A nanobody against bacterial S-adenosylmethionine tRNA ribosyltransferase

A methionine on a helix marks this site on bacterial S-adenosylmethionine tRNA ribosyltransferase, with arginines on the preceding turns and leucines and alanines nearby. All structures and outcomes here are computed, and none has been checked by experiment.

The target sequence: MAAQNNDTRGSNRDVRTAIMQLLAARGPDKTICPSEAARRVRPDAWRPLLPIVREAAGQLAAAGTIVVQQGDRTVDVADARGPIRLALASGKSQQQNSQDEKPDP

The starting nanobody: EVQLLESGGGLVQPGGSLRLSCAASGRAFVIFTAAWFRQAPGKERELVSEIAVDLDIKYADSVKGRFTISRDNSKNTLYLQMNSLKPEDTAVYYCNAKDPFSPNAPRYWGQGTLVTVSS

In silico complex, binder last:
């Protein structure tokens, strides 16, 4: 039986994939917004996906794959008010602790 | 572009446990689908478990309920927790990574770590 709903469970997985595909293509120093991921999944009916994008972003952030940002701050998507950006988590933790932050004598 | 190094193999009695690790070096391990494969003597290499970038996880039927794949992106490391080990789990275990978004992407393989389950 193929109920014609939006298939929310499949949409969440498709949104997680879209987020990762967009971020991989854009690179570690760039961000995306939720509507980019939604539009990639359903360009003609993307607005209903926006809550699902926030949920997917939360799952990816909890797994340590991405961070959710407002401005330069990493935020918890569940607590965020207003527009958010998504980025690969590897762009924030440092391999060096670091010359930009505190030089040696 | 990505180098993979497995560790944690060894000799263990049936019913025992081992935890395999795969340290990745290079860029952006987080964007790869990561997996464990194994190859027993005389057999073809087979998928044991895989964790996709969308967090979907697969297990071979023969290991479901006994093995758990996980990944710590902050340490760039993939793990395989192997419990209730059986002699038929004896194999060289290989870490694997593949860019799921490039159709021409090579698969990256580690050198392998030997797991022997024997009384």
């Amino acid at each position: 039986m193929a109920a014609q709903n939006n298939d929310t469970r499949g949409s969440n997985r498709d949104v997680r994939t879209a987020i990762m595909q967009l971020l991989a293509a854009r690179g570690p120093d760039k961000t995306i917004c939720p509507s980019e991921a939604a539009r990639r999944v359903r360009p003609d009916a993307w607005r209903p996906l926006l809550p699902i994008v926030r949920e997917a972003a939360g799952q990816l952030a909890a797994a340590g794959t991405i961070v959710v940002q407002q401005g330069d701050r990493t935020v918890d998507v569940a607590d965020a008010r207003g527009p958010i950006r998504l980025a690969l988590a590897s762009g924030k933790s440092q391999q060096q602790n670091s010359q930009d932050e505190k030089p040696d004598p | 572009e990505v180098q993979l190094l497995e560790s944690g193999g060894g000799l263990v009695q049936p019913g025992g446990s081992l935890r395999l690790s795969c340290a990745a070096s290079g860029r952006a391990f987080v964007i790869f689908t990561a997996a464990w494969f194994r190859q027993a003597p005389g057999k073809e290499r087979e998928l044991v478990s895989e964790i996709a970038v969308d967090l979907d996880i697969k297990y071979a039927d023969s290991v479901k309920g006994r093995f758990t794949i996980s990944r710590d992106n902050s340490k760039n490391t993939l793990y395989l927790q192997m419990n209730s080990l059986k002699p038929e789990d004896t194999a060289v275990y290989y870490c694997n990574a593949k860019d799921p978004f490039s159709p021409n992407a090579p698969r990256y393989w580690g050198q392998g770590t030997l797991v022997t389950v024997s009384s």

Numbering runs sequentially along each chain, without an antibody scheme. The binder's CDR1 puts Val30 on target Thr65 and Ile31 on Ala24 and Leu88. CDR2 residues 53 to 56 reach both the target helix carrying Arg13, Arg16 and Met20 and the one carrying Leu60. Phe101 of CDR3 also lies on Met20, while framework Asn73 hydrogen-bonds to target Thr65.

The first variant combines Ile31Leu, Asp54Phe and Leu55Gly. Ile31 touches target Ala24 and Leu88, and Leu55 touches Gln59, Leu60 and Ala63. Asp54 has a salt bridge to target Arg13, a backbone hydrogen bond with Arg16 and a hydrogen bond to Thr17. As a result of these mutations, predicted affinity falls sharply. The binder cannot be placed reliably, and no single mutation can be blamed.

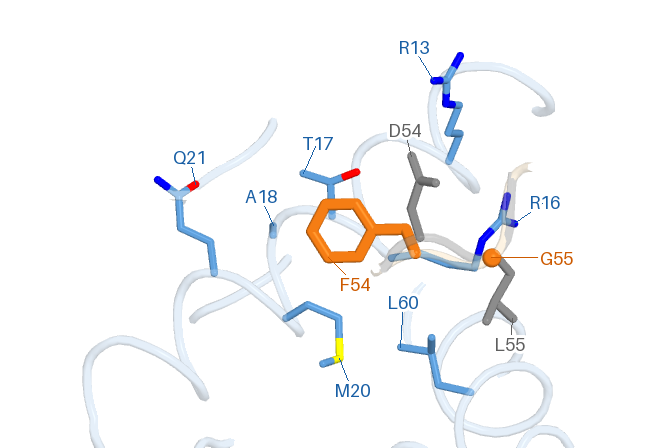
Asp54Phe and Leu55Gly are laid onto the parent pose near Arg13, Arg16, Thr17 and Leu60, with old side chains gray, new ones orange and these target residues blue. Throughout, dashed lines are the polar contacts of just the one model drawn; only those that persist from model to model count as bonds in the text.

Ile31Pro changes only the residue lying on target Ala24 and Leu88. It makes the nanobody a far worse predicted binder, with no dependable pose. Proline may distort CDR1 or fail to reach this nonpolar patch.

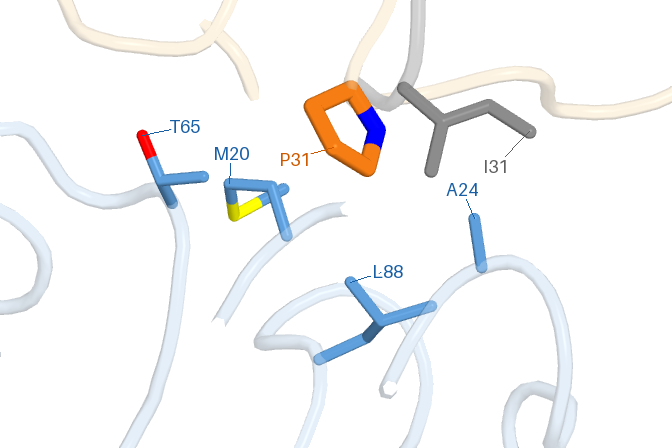
Ile31Pro is overlaid on the parent pose beside target Ala24 and Leu88.

Ile31Phe alters the same contact, together with Phe101Tyr at the ring covering target Met20, Gln21 and Ala24. The pair greatly weakens modelled binding and leaves the pose uncertain. Both add bulk, so crowding at either position is plausible.

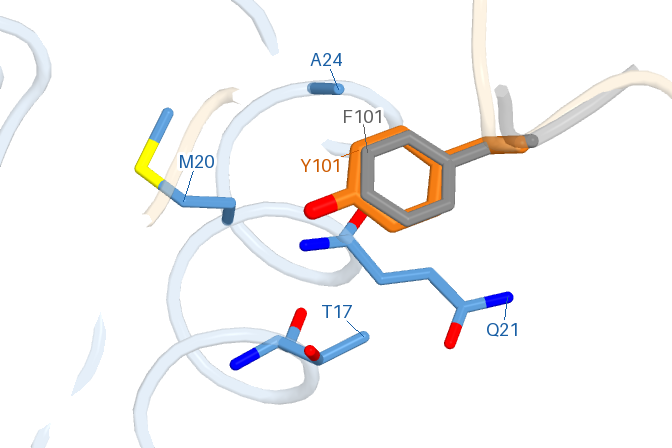
Phe101Tyr is laid onto the parent pose by target Met20, Gln21 and Ala24.

Leu55Ser and Phe101Leu replace the leucine on target Leu60 and the ring on target Met20. The prediction is badly impaired binding. No clear pose emerges, though a loss of nonpolar surface at either position could be responsible.

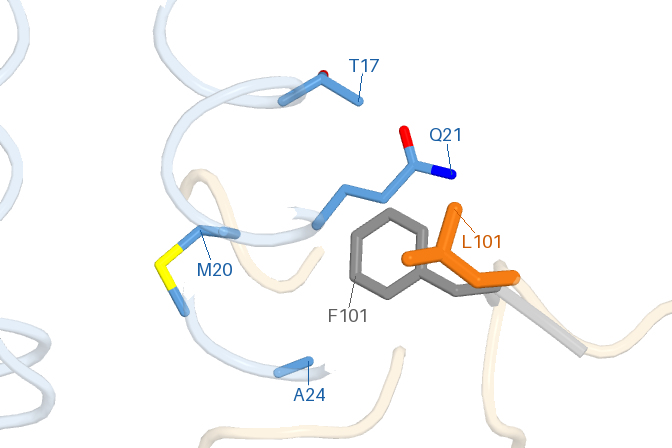
Phe101Leu is superimposed on the parent pose near target Met20, Gln21 and Ala24.

Leu55Gln alone puts an amide where leucine meets target Gln59, Leu60 and Ala63. As a result, expected affinity decreases. The placement is unreliable, but a polar group probably suits this largely hydrocarbon surface poorly.

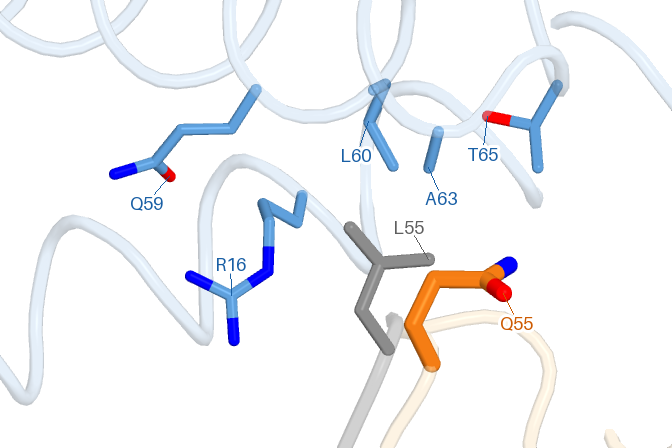
Leu55Gln is shown with target Gln59, Leu60 and Ala63.

Val30Tyr enlarges the side chain resting on target Thr65. The nanobody is predicted to bind much worse, and its position becomes uncertain. There may be too little room for a ring.

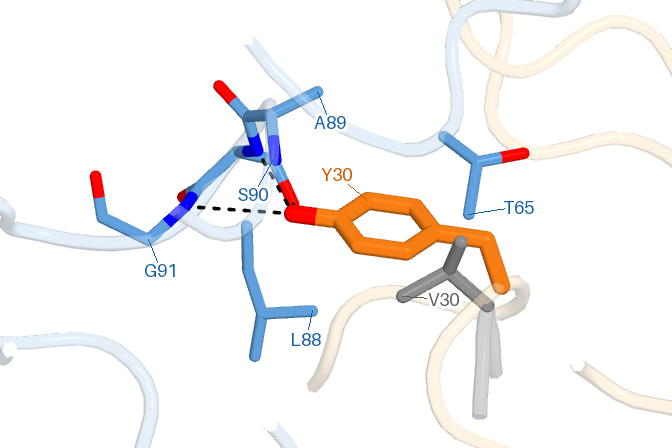
Val30Tyr appears beside target Thr65, Leu88 and Ser90.

Val30Ser shrinks that same side chain, while Asp54Ile replaces the aspartate engaging target Arg13, Arg16 and Thr17. Together they weaken computed binding, so the starting design remains the parent sequence. Ser30 only grazes target Met20, Thr65, Leu88 and Ser90. Ile54 keeps the backbone hydrogen bond but loses the salt bridge and the Thr17 hydrogen bond. Binder Asp56 gains a salt bridge to Arg16, while Leu55 leaves target Gln59 and Phe101 leaves target Ala24. The losses apparently outweigh the gain.

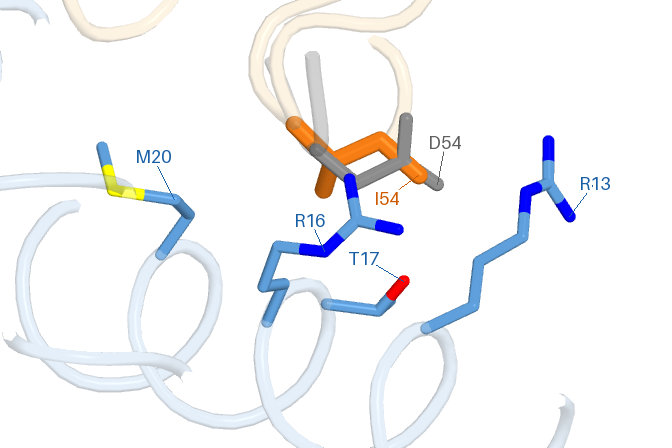
Asp54Ile is drawn with target Arg13, Arg16, Thr17 and Met20.

Asp54Asn keeps the aspartate's shape but removes the charge that pairs with target Arg13. Predicted binding improves, and this becomes the parent sequence. Asn54 retains the packing and hydrogen bonds with Arg16 and Thr17, although the salt bridge goes and binder Leu55 slips off target Gln59. The contacts alone do not explain the gain. Perhaps a neutral amide is cheaper to bury, especially near the binder's own Asp56.

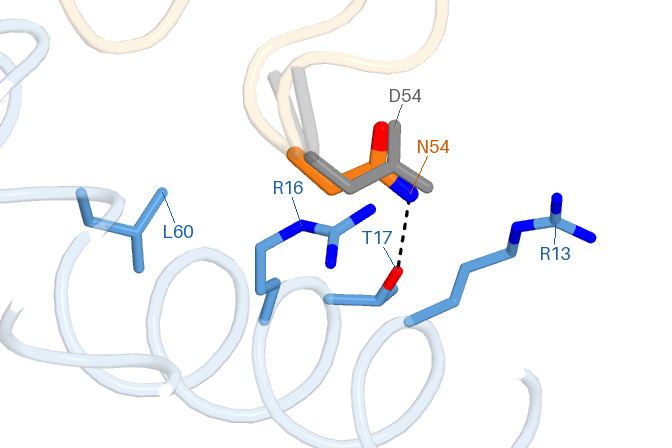
Asp54Asn is shown among target Arg13, Arg16, Thr17 and Leu60.

The next variant carries Ala28His, Ile31Leu and Asp99Asn. Of the old residues, only Ile31 touches the target steadily, at Ala24 and Leu88. With these mutations predicted affinity increases, and all three are carried forward. His28 now reaches target Pro28, Leu31 keeps the isoleucine's partners, and Asn99 makes no lasting contact. The histidine packing is a reasonable explanation, but it is not isolated. Leucine is evidently tolerated at 31, which points suspicion in the first variant toward its CDR2 mutations.

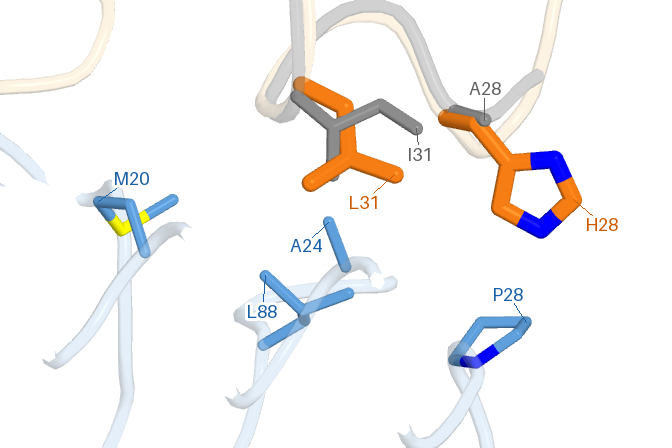
Ile31Leu and Ala28His appear with target Ala24, Pro28 and Leu88.

His28Gly removes the ring on target Pro28, and Asn54Asp restores the charge at the residue bonded to target Arg16 and Thr17. This makes a far poorer predicted binder. Gly28 has no steady contact, and Asp54 keeps its hydrogen bonds without recovering the Arg13 salt bridge. Binder Asp56 also loses a salt bridge to Arg16 that the parent sequence now has. Lost packing and interference between neighboring carboxylates could both contribute.

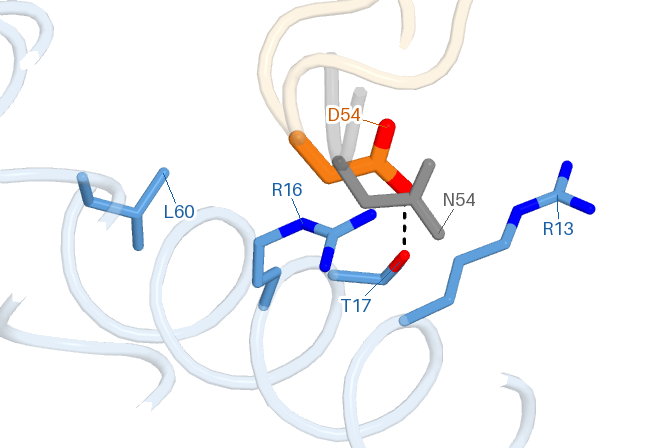
Asn54Asp is drawn beside target Arg13, Arg16 and Thr17.

Leu55Arg brings a positive charge to the position against target Leu60 and Ala63. It severely weakens predicted binding, leaving no trustworthy pose. As with glutamine, polarity seems unwelcome, and nearby target Arg16 may add repulsion.

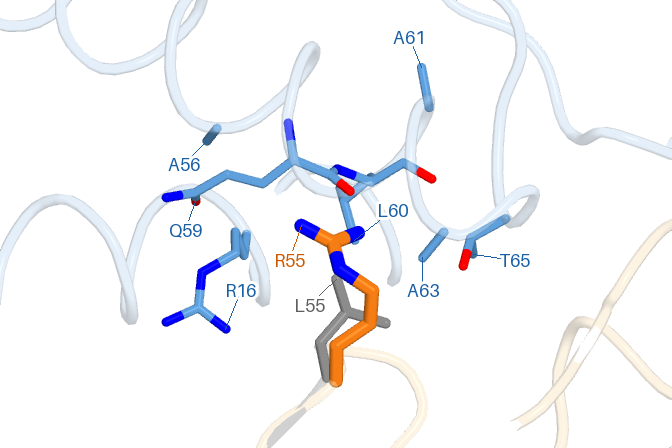
Leu55Arg is laid onto the parent pose near target Arg16, Leu60 and Ala63.

Phe32Tyr changes a CDR1 residue with no steady target contact, and Val53Pro changes the CDR2 residue on target Met20. Modelled binding improves, and both enter the parent sequence. Pro53 still lies on Met20, Tyr32 has no lasting contact either, and binder Asn73 gains a hydrogen bond to the backbone of target Ala63. Proline may steady CDR2 in a useful shape, though an indirect effect of the tyrosine is also possible.

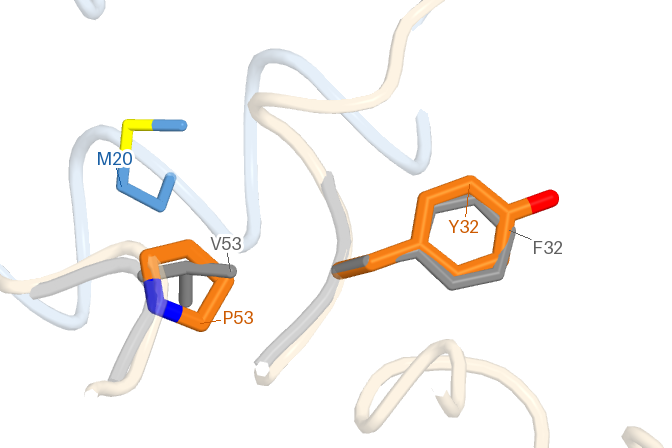
Val53Pro and Phe32Tyr are shown with target Met20.

Asp56His replaces the carboxylate that bridges target Arg13 and Arg16. As a result, computed affinity drops steeply. His56 still rests against Arg13, but the salt bridges are gone, which suggests that the negative charge is what matters here.

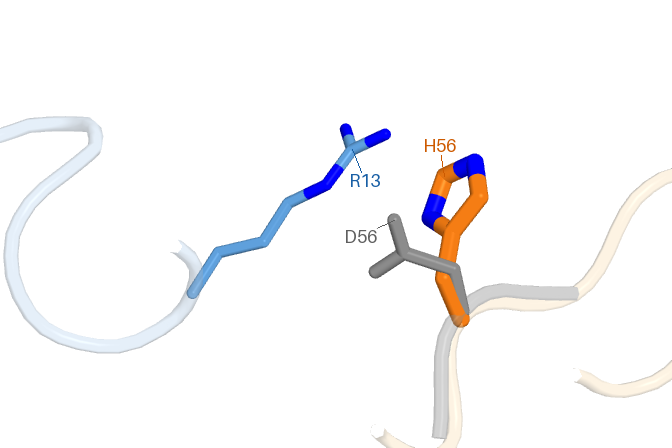
Asp56His appears beside target Arg13, with the parent binder laid onto the new pose.

Leu31Tyr and Pro53His put aromatic rings in place of the leucine on target Ala24 and Leu88 and the proline on target Met20. The nanobody is expected to bind far worse and cannot be positioned with confidence. Crowding at 31 would agree with the earlier phenylalanine variant, but neither ring is tested alone.

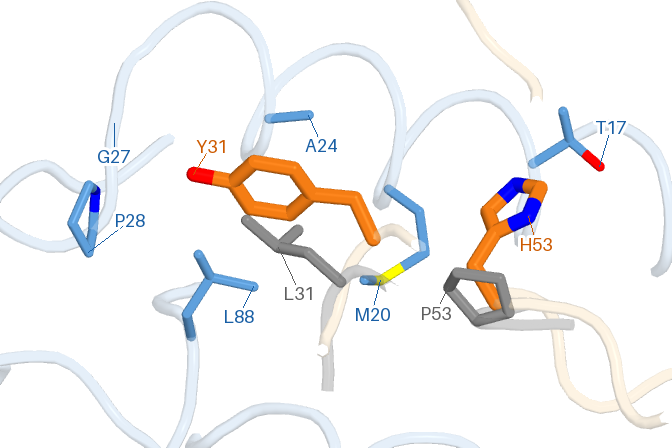
Leu31Tyr and Pro53His are drawn with target Met20, Ala24 and Leu88.

Asn54Asp, at the contact with target Arg16 and Thr17, is now paired with Phe101Leu, at the contact with Met20, Gln21 and Ala24. The combination greatly weakens predicted binding. The pose shifts, and Leu101 touches only Gln21. Asp54 holds its hydrogen bonds, but binder Asp56 loses its Arg13 packing and Arg16 salt bridge, and Asn73 loses its bond to target Ala63. The Arg16 bridge also disappears in the other Asn54Asp variant, hinting that the charge disturbs it, while the smaller leucine may loosen the hold on the helix.

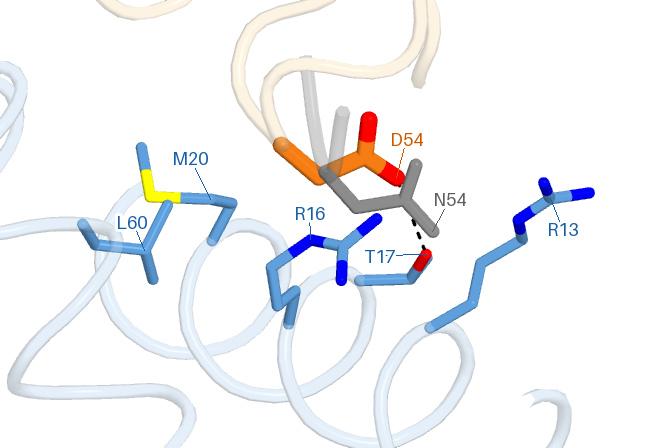
Asn54Asp is shown near target Arg13, Arg16, Thr17 and Met20.

Leu55Glu and Asp56Leu put an acid at the position on target Leu60 and Ala63, and a leucine at the one pairing with target Arg13 and Arg16. The prediction is heavily impaired binding, without a reliable pose. Each side chain probably mismatches its surroundings, in line with the single mutations at these positions.

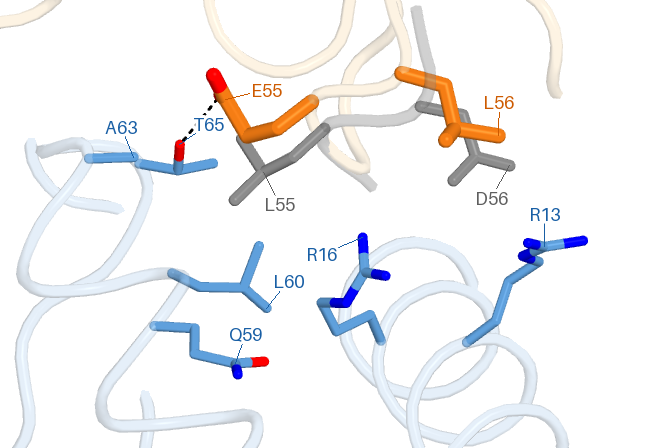
Leu55Glu and Asp56Leu appear with target Arg13, Arg16, Leu60 and Ala63.

The best design carries Ala28His, Ile31Leu, Phe32Tyr, Val53Pro, Asp54Asn and Asp99Asn. It is predicted to bind far better than the starting nanobody, with a confidently modelled interface.

Its sequence: EVQLLESGGGLVQPGGSLRLSCAASGRHFVLYTAAWFRQAPGKERELVSEIAPNLDIKYADSVKGRFTISRDNSKNTLYLQMNSLKPEDTAVYYCNAKNPFSPNAPRYWGQGTLVTVSS

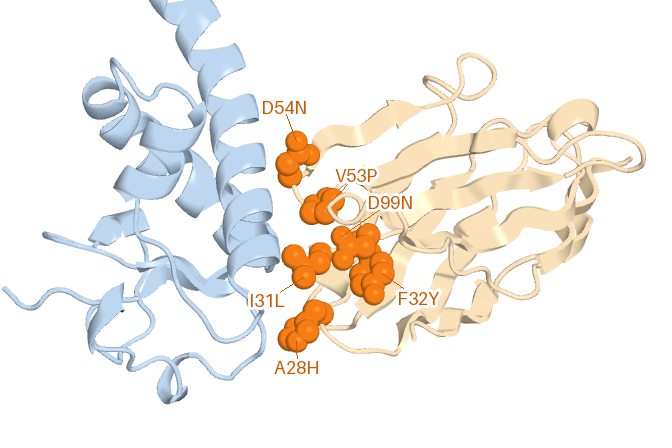
The final complex shows the target in pale blue and the binder in pale orange, with side chains that differ from the start as orange spheres.

Against this target, the predictions favor a CDR2 that presents three kinds of chemistry in a row. Binder position 54 does best as a neutral amide, hydrogen-bonded to target Thr17 and keeping the backbone bond with Arg16. Position 55 calls for a nonpolar leucine on target Leu60 and Ala63, and position 56 for a carboxylate pairing with Arg13 and Arg16. Single mutations support each preference, and they argue against polarity at 55 or loss of the acid at 56.

Around that core, the favored binder has a compact Val30 on target Thr65, an aliphatic residue at 31 on Ala24 and Leu88, proline or valine at 53 on Met20, and Phe101 across Met20, Gln21 and Ala24. Binder His28 on target Pro28 and the Asn73 hydrogen bonds extend the interface, though their separate worth is unknown. The predictions disfavor tyrosine at 30 and proline at 31. On the weaker evidence of combined mutations, they also disfavor aromatic rings at 31 or 53 and tyrosine or leucine in place of Phe101.